# Minibinder variants against the transcriptional regulator YwoH

An arginine stood out on one helix of the target, where every helix of the starting binder reached toward it. The target was the HTH-type transcriptional regulator YwoH from Bacillales, and the design was a 92-residue minibinder with three helices.

Target sequence: MEDHRTFFHKYFLLYRPFVSELNRILADYELHNAQWSIMYYLDMYQCSFSLVELSKHLYVEKPTITRTVMTLLRLGYVEQIPVSDKREKRIQLSEKGKEVASKIRLLLDEYEKSIMEGVSPEEQNLVIQVMDQVRNKIIEKR

Starting binder sequence: GMEEELAALGAKLQALMERLAKAEEELEAVDEAGDDPELEEALEEEILSLVDQIYATMDEMYKLMNKMEEAGYDMSEYDKKYGNQAIEYIQR

A model of the two together, with the target as the first chain:
Amino acid sequence: MEDHRTFFHKYFLLYRPFVSELNRILADYELHNAQWSIMYYLDMYQCSFSLVELSKHLYVEKPTITRTVMTLLRLGYVEQIPVSDKREKRIQLSEKGKEVASKIRLLLDEYEKSIMEGVSPEEQNLVIQVMDQVRNKIIEKR
Amino acid sequence: GMEEELAALGAKLQALMERLAKAEEELEAVDEAGDDPELEEALEEEILSLVDQIYATMDEMYKLMNKMEEAGYDMSEYDKKYGNQAIEYIQR
Repeated sequence: MEDHRTFFHKYFLLYRPFVSELNRILADYELHNAQWSIMYYLDMYQCSFSLVELSKHLYVEKPTITRTVMTLLRLGYVEQIPVSDKREKRIQLSEKGKEVASKIRLLLDEYEKSIMEGVSPEEQNLVIQVMDQVRNKIIEKR
Repeated sequence: GMEEELAALGAKLQALMERLAKAEEELEAVDEAGDDPELEEALEEEILSLVDQIYATMDEMYKLMNKMEEAGYDMSEYDKKYGNQAIEYIQR
């Protein structure tokens, strides 16, 4: 059996049921996984980012970042920071966005802990390291 | 049946993604020129509407695929074909 083929096949098979449940939780806040990913990143670092910086850090093309941020601006969850270069858009969580992110994080923590039941800390840490290693290799080969 | 319904949703998603890409190209050109704020606003509204429709369509597709899985379908072909469309939207 080709372990690398099974590894990426399992990643794909995990994605749909996880994203489906994530989106169900997010629906109360008019969000989908893509918008939440940006809010989560902004919440984690508690600072502003340009759209280019978000595209680089999240490994997502700029058009996707742009339209996702447009949705977040419409919802009032992010705000644009005034900058001298009008072509640069820098964003951060709004106060409402911080409040929403905190509520979502609590709901997701509960759900994620429940589905990780029976997975040891050692197993979790090993998988995290492997995911980081593989991701870094993909980015390096770019 | 469910297979035909899923194919119709996939076609709808593809058409919406094509319309989105065109609107995004138009907005980029208008933003670069910087001389038509009314058109810029209209394109932004169109893009937001298309994004809402794309997510609604993807939600319908995921719900249908879950029902097909519960009904005993082998989902490997359907996840590959229609899951890739959703990933393509998120990445591009």

Nothing was measured at the bench: all structures were predictions, and each effect was judged from the computed interface. Each candidate was made from, and compared with, the best design so far, called the parent. Mutated residues always belong to the binder.

## 1. Lys80Ile

Lys80, on helix 3, had no steady contact with the target. With isoleucine there, the candidate ranked level with the parent and was not kept. Ile80 rested against target Phe12, but this hydrophobic contact apparently added little.

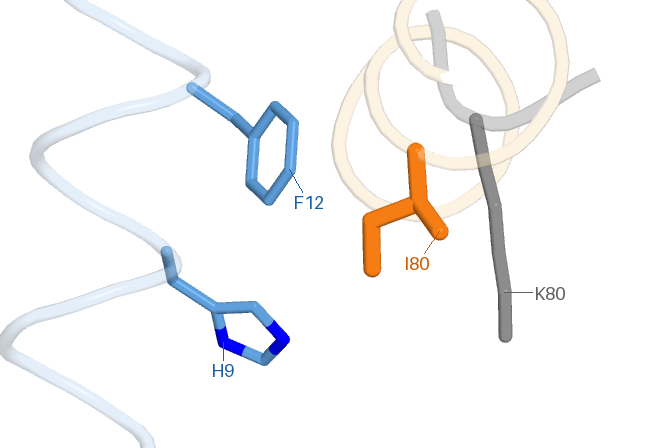
Lys80Ile near target His9 and Phe12, with the old side chain gray, the new one orange and target residues blue. Each close-up shows one of several predicted models, with close polar atoms joined by dashes; a bond that most other predictions lack is treated as absent in the text.

## 2. Leu20Tyr + Glu24Arg + Tyr55Gly + Met65Trp

Leu20 lay against target Arg67, with which Glu24 formed a salt bridge. Tyr55 touched target His32 and Gln35, and Met65 touched target Arg16. The candidate ranked far worse and was dropped. It could not be placed reliably on the target. Charge repulsion at position 24, loss of the ring at 55 and crowding by the larger aromatics were all plausible causes.

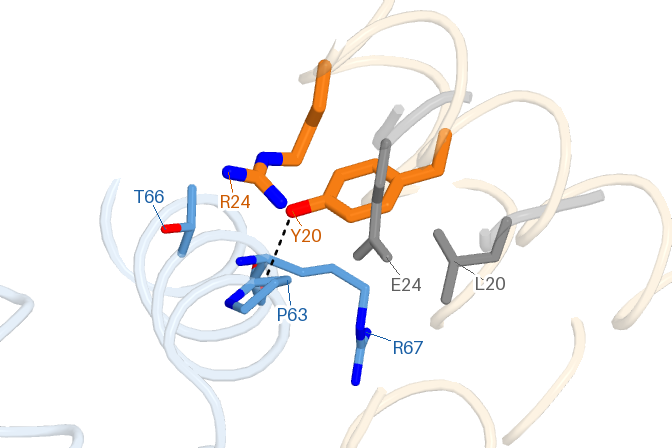
Glu24Arg and Leu20Tyr near target Pro63, Thr66 and Arg67.

## 3. Val51Gln + Asn84Phe + Ile90Asp + Arg92Glu

Val51 touched target Arg67, Asn84 grazed target Phe12, and Ile90 and Arg92 made backbone hydrogen bonds with target Thr64. This combination scored below the parent.

Gln51 gained a hydrogen bond to target Thr71 and Asp90 a salt bridge to target Arg67, while Phe84 and Glu92 met target Phe12 and Glu61, respectively. However, Ile47, Leu48 and Asp52 on binder helix 2 lost contacts with target Met70, Thr71 and Arg74, which may have outweighed the gains.

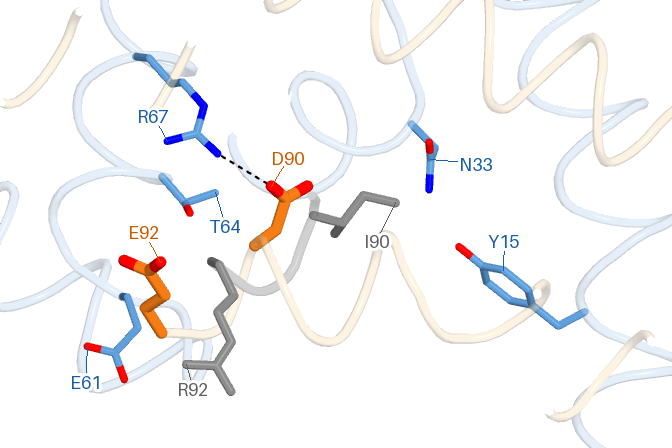
Ile90Asp and Arg92Glu with target Tyr15, Asn33, Glu61, Thr64 and Arg67.

## 4. Glu69Trp + Asn84Leu + Ile87Met + Arg92Thr

Glu69 formed a salt bridge with target Arg16. Ile87 packed against target Phe12, which Asn84 only brushed, and Arg92 had its backbone bond to target Thr64. The result was a poorer predicted binder. Thr92 kept that bond and Leu84 reached Phe12, but Trp69 found no steady partner and Met87 made only glancing contacts. The lost charge pair and looser packing were likely costs.

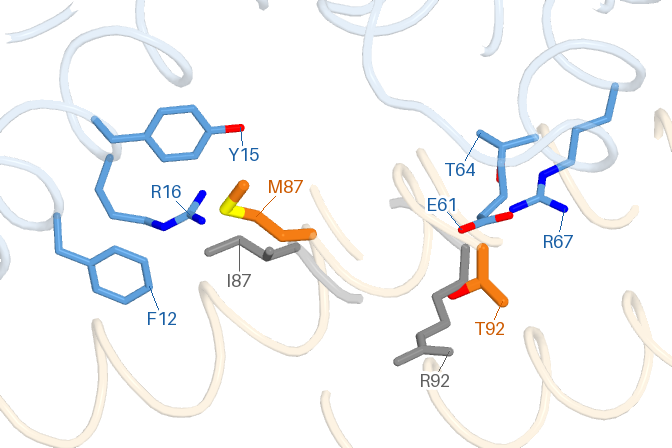
Arg92Thr and Ile87Met with target Phe12, Tyr15, Arg16, Glu61, Thr64 and Arg67.

## 5. Asn66Tyr + Ile90Val + Gln91Asn + Arg92Leu

Asn66 hydrogen-bonded to target Arg16 and Ser20, while the binder's last three residues made backbone bonds with target Glu61 and Thr64. Together, the mutations were predicted to diminish binding sharply. No dependable binding arrangement emerged. Tyrosine may have been too bulky for the polar site of Asn66, though the altered tail could also have been responsible.

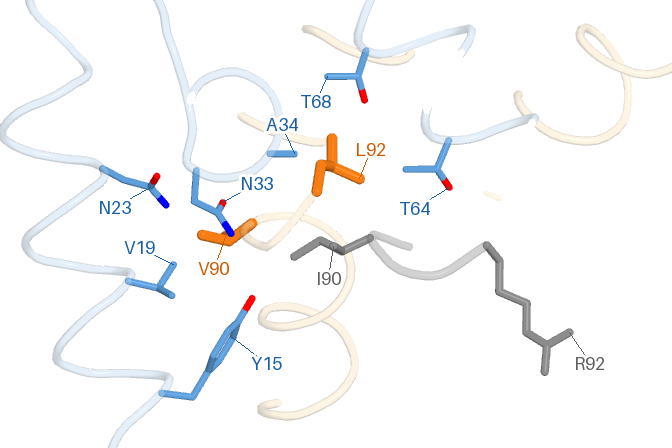
Arg92Leu and Ile90Val, overlaid on the parent's pose, near target residues including Asn33, Ala34 and Thr64.

## 6. Asn66Tyr + Tyr89Leu

Asn66 bonded to target Arg16 and Ser20, and Tyr89 held target Arg67 through packing and both side-chain and backbone hydrogen bonds. The pair ranked far lower, with no trustworthy placement on the target. Asn66Tyr was shared with candidate 5 and so came under suspicion, but leucine also removed the ring and hydroxyl beside Arg67.

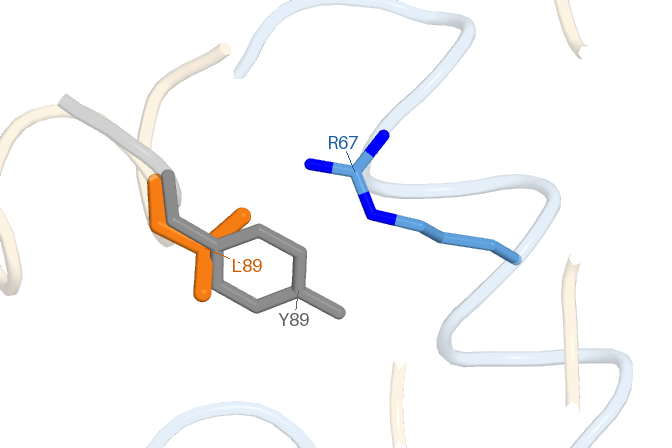
Tyr89Leu beside target Arg67.

## 7. Leu27Tyr + Ile90Met

Leu27, on helix 1, had no consistent target partner, and Ile90 made a backbone bond with target Thor64. This candidate was a better predicted binder and became the parent.

Tyr27 lay against target Met70 and hydrogen-bonded to target Lys89, while Met90 settled on target Ala34. Both longer side chains seemed to reach surface that their predecessors had missed, although neither was tested alone.

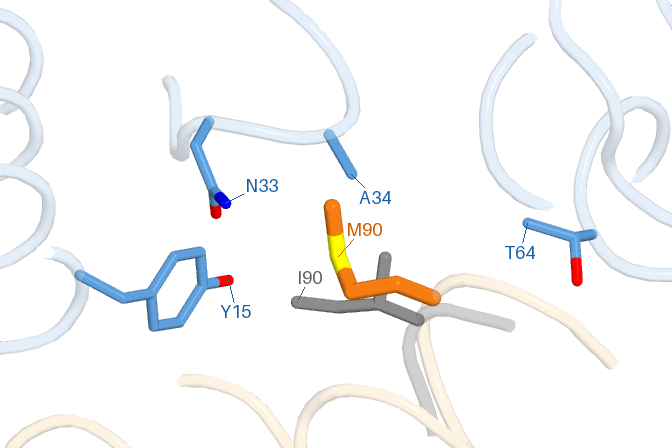
Ile90Met among target Tyr15, Asn33, Ala34 and Thr64.

## 8. Tyr55Phe

Tyr55, on helix 2, rested against target His32 and Gln35. Removing its hydroxyl left the ranking essentially unchanged, and the parent stayed. Phe55 kept both contacts and added target Ala34, suggesting that the ring was sufficient. Elsewhere, binder Tyr89 and Met90 gained contacts, while Asp52 and Gln91 lost their bonds to target Arg74 and Glu61.

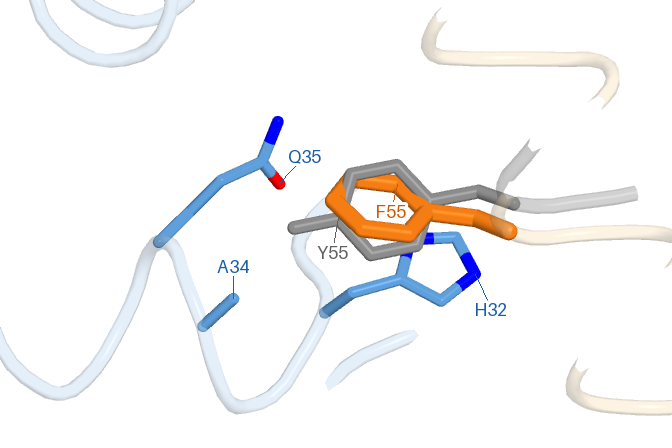
Tyr55Phe beside target His32, Ala34 and Gln35.

## 9. Glu24Ile + Tyr89Gln

Both original residues engaged target Arg67, Glu24 by a salt bridge and Tyr89 by packing and a backbone bond. The candidate scored far below the parent. Ile24 touched target Pro63 and Arg67 but offered no charge, and Gln89 kept only the backbone bond. Depriving the arginine of both its acidic and aromatic partners probably cost more than new helix 1 contacts with target Thr66 could repay.

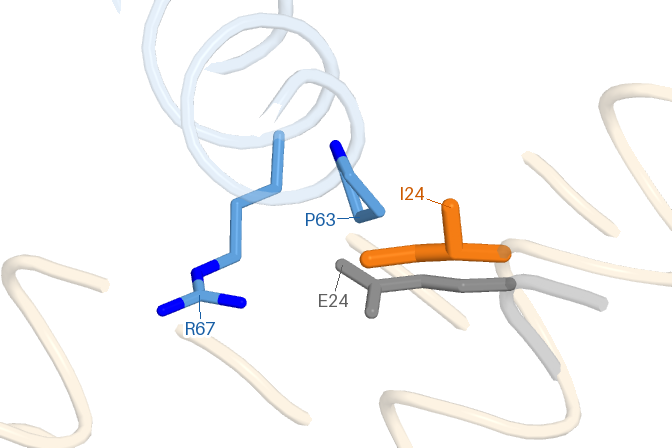
Glu24Ile near target Pro63 and Arg67.

## 10. Leu48Glu + Asn84Tyr

Leu48, on helix 2, spanned target Met70, Thr71 and Arg74, whereas Asn84 had no steady contact. This was a much poorer predicted binder. Glu48 formed a salt bridge with Arg74 but left Thr71, and binder Asp52 lost its own bridge to that arginine. Tyr84 met target Phe12. Placing a charge in a partly hydrophobic patch was a plausible penalty, though the tyrosine could have contributed.

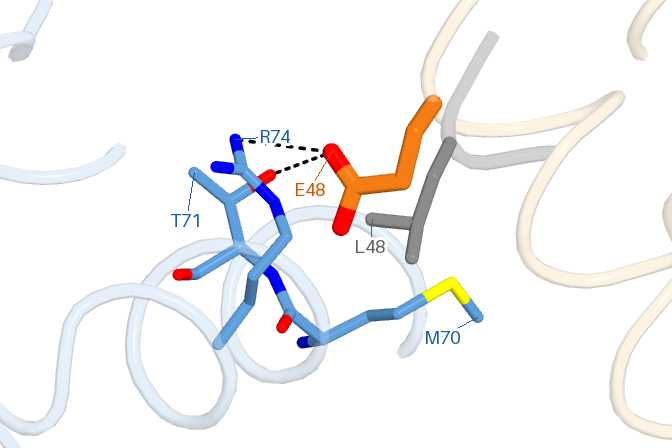
Leu48Glu against target Met70, Thr71 and Arg74.

## 11. Glu44Lys + Tyr55Phe + Lys63Ala + Asn84Gly

Glu44 only skimmed target Met70, Tyr55 touched target His32 and Gln35, and Lys63 and Asn84 lacked steady partners. The candidate ranked higher, and all four mutations were carried forward.

Lys44 packed against Met70, perhaps through its long aliphatic stem, and Phe55 added target Ala34. Ala63 and Gly84 made no steady contact, and binder Asn66 lost its bond to target Ser20. Since Tyr55Phe alone had been neutral, the gain probably required some of the other changes.

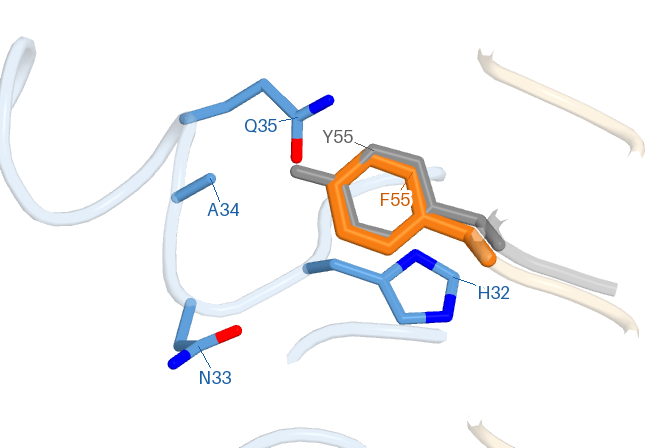
Tyr55Phe with target His32, Asn33, Ala34 and Gln35.

## 12. Gly83Val

Gly83, on helix 3, made no lasting contact with the target. Valine was predicted to boost binding and was kept in the new parent. Val83 nestled against target Phe12, Tyr15 and Arg16, while binder Ser76 and Ile87 gained contacts with target His9 and Tyr15, respectively. The gain belonged to this single mutation, most likely because a compact hydrophobic group filled space that glycine had left empty.

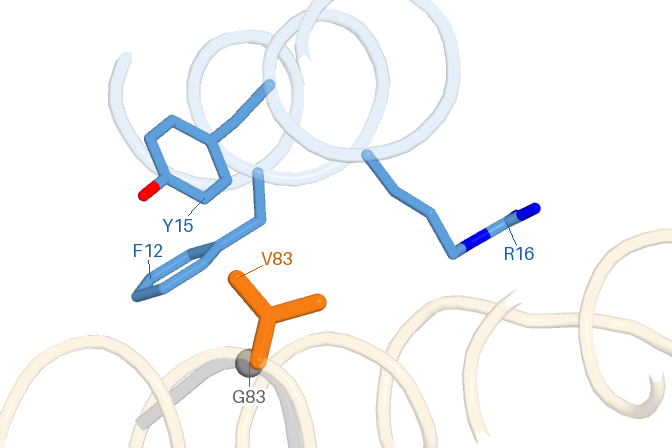
Gly83Val among target Phe12, Tyr15 and Arg16.

## 13. Asp52Asn + Tyr89Trp

Asp52 formed a salt bridge with target Arg74, and Tyr89 packed and hydrogen-bonded against target Arg67. The candidate ranked worse than the parent. Asn52 disengaged, although binder Glu41 picked up Arg74. Trp89 preserved the packing and backbone bond but not the side-chain hydrogen bond. Either lost polar interaction could have explained the decline.

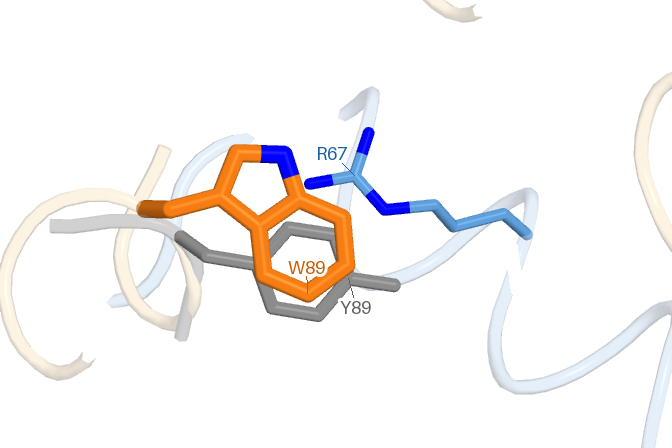
Tyr89Trp beside target Arg67.

## 14. Glu24Asp + Asp31Glu

On helix 1, Glu24 paired with target Arg67 and Asp31 with target Lys89. Exchanging the two acids was predicted to diminish binding. Both salt bridges survived, but binder Tyr89 lost its backbone bond to Arg67 and Asp59 its packing against target His32. The shorter acid at position 24 may have shifted the fit around the arginine.

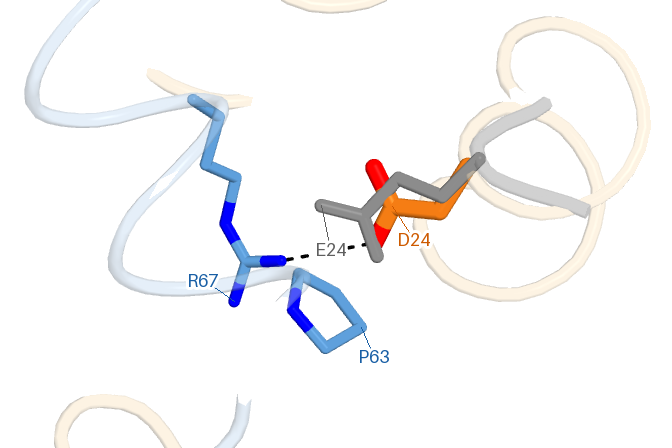
Glu24Asp near target Pro63 and Arg67.

## 15. Asp79Val

Asp79, on helix 3, made a salt bridge with target Arg16. The valine candidate ranked lower. Val79 touched target Phe12 instead, and binder Ser76 came away from target His9. A hydrophobic contact here appeared to be a poor trade for balancing the arginine's charge.

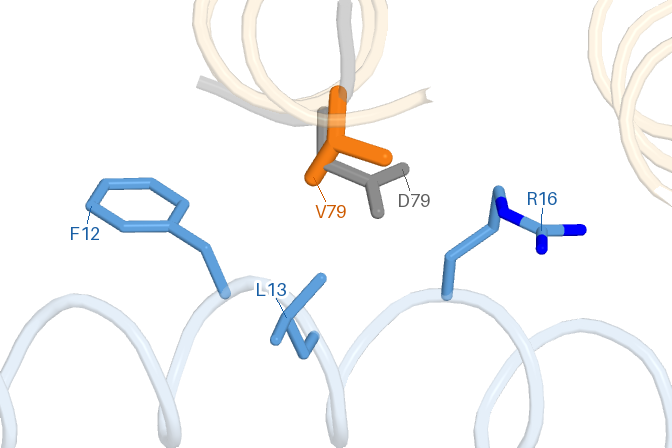
Asp79Val with target Phe12, Leu13 and Arg16.

## 16. Tyr62Ala

Tyr62, on helix 2, lay against target Arg16. Cut back to alanine, it gave a candidate that scored about even with the parent, which was retained. Ala62 only grazed target Arg16 and Ser20. Helix 3 contacts rearranged, with binder Lys80 reaching target Phe12 and binder Tyr82 and Ala86 reaching target Tyr15, possibly compensating for the missing ring.

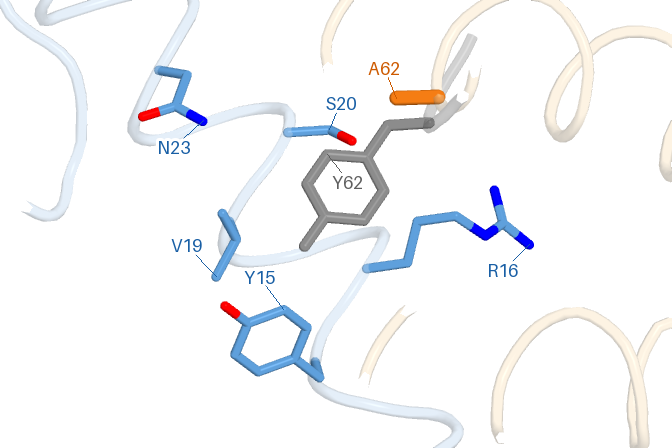
Tyr62Ala near target Tyr15, Arg16, Val19, Ser20 and Asn23.

## 17. Glu24Arg + Asp31Thr + Asn66Ser + Val83Leu

Glu24 and Asp31 bridged to target Arg67 and Lys89, Asn66 bonded to target Arg16, and Val83 sat against target Phe12, Tyr15 and Arg16. The candidate ranked far worse, and its position on the target was too uncertain to interpret. As in candidate 2, Arg24 may have repelled Arg67, but that charge reversal was never tested alone.

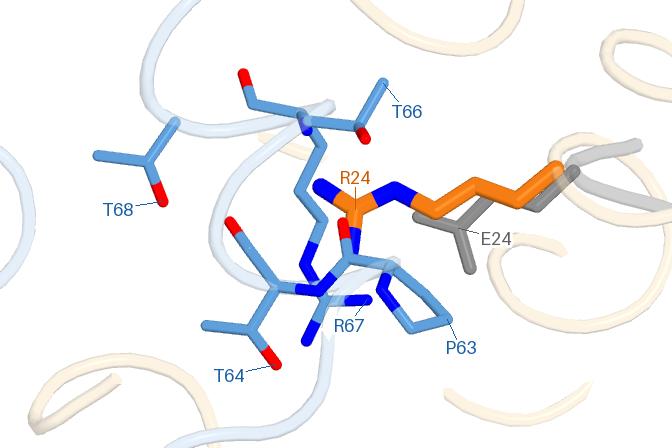
Glu24Arg, overlaid on the parent's pose, near target Pro63, Thr64, Thr66, Arg67 and Thr68.

## 18. Glu24Asp + Arg92Ala

Glu24 paired with target Arg67, and the terminal Arg92 made a backbone bond with target Thr64. This candidate scored below the parent. Both interactions persisted, but as in candidate 14, binder Tyr89 lost its backbone bond to Arg67 and Asp59 its packing against target His32. The repeated pattern pointed toward the shared Glu24Asp without proving it responsible.

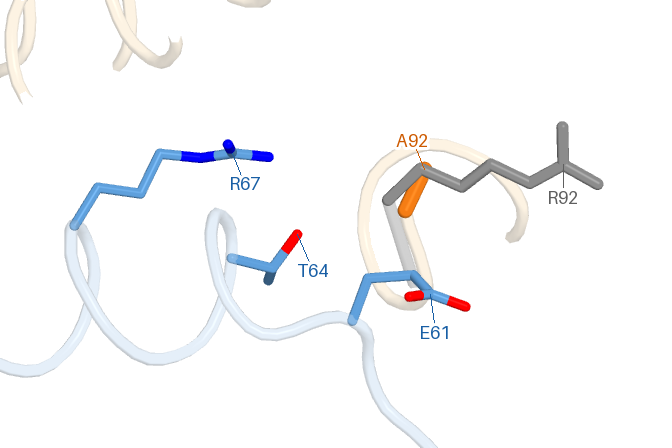
Arg92Ala near target Glu61, Thr64 and Arg67.

## The final design

Candidate 12 was the best overall and ranked far higher than the start. It carried Leu27Tyr + Glu44Lys + Tyr55Phe + Lys63Ala + Gly83Val + Asn84Gly + Ile90Met.

Final binder sequence: GMEEELAALGAKLQALMERLAKAEEEYEAVDEAGDDPELEEALKEEILSLVDQIFATMDEMYALMNKMEEAGYDMSEYDKKYVGQAIEYMQR

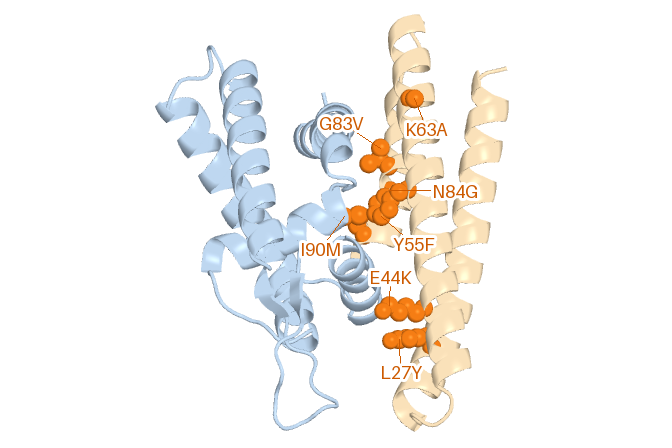
The final complex, with the target pale blue, the binder pale orange and side chains that differ from the start as orange spheres.

## What YwoH wants from a binder

The predictions favored surrounding the target's arginines with both charge and packing. Target Arg67 was best served by Glu24 and Tyr89, supported by Leu20 and Val51. Target Arg16 was met by the acids Glu69 and Asp79 and a hydrogen bond from Asn66. Binder Asp31 and Asp52 paired with target Lys89 and Arg74, though the latter bridge could be lost without a clear penalty.

Hydrophobic packing was favored at particular sites, most clearly valine at binder position 83 against target Phe12, Tyr15 and Arg16. The best design also gathered Tyr27, Lys44, Ile47 and Leu48 around target Met70 and placed Met90 by target Ala34. Either tyrosine or phenylalanine suited position 55, the ring at 62 was dispensable, and the last two binder residues attached through backbone bonds.

The predictions disfavored trading the acid at 79 for valine. They also disfavored combinations that shortened, neutralized or reversed the acid at 24, replaced Asn66, Glu69 or Tyr89, or put a charge at 48, even when new contacts appeared in return.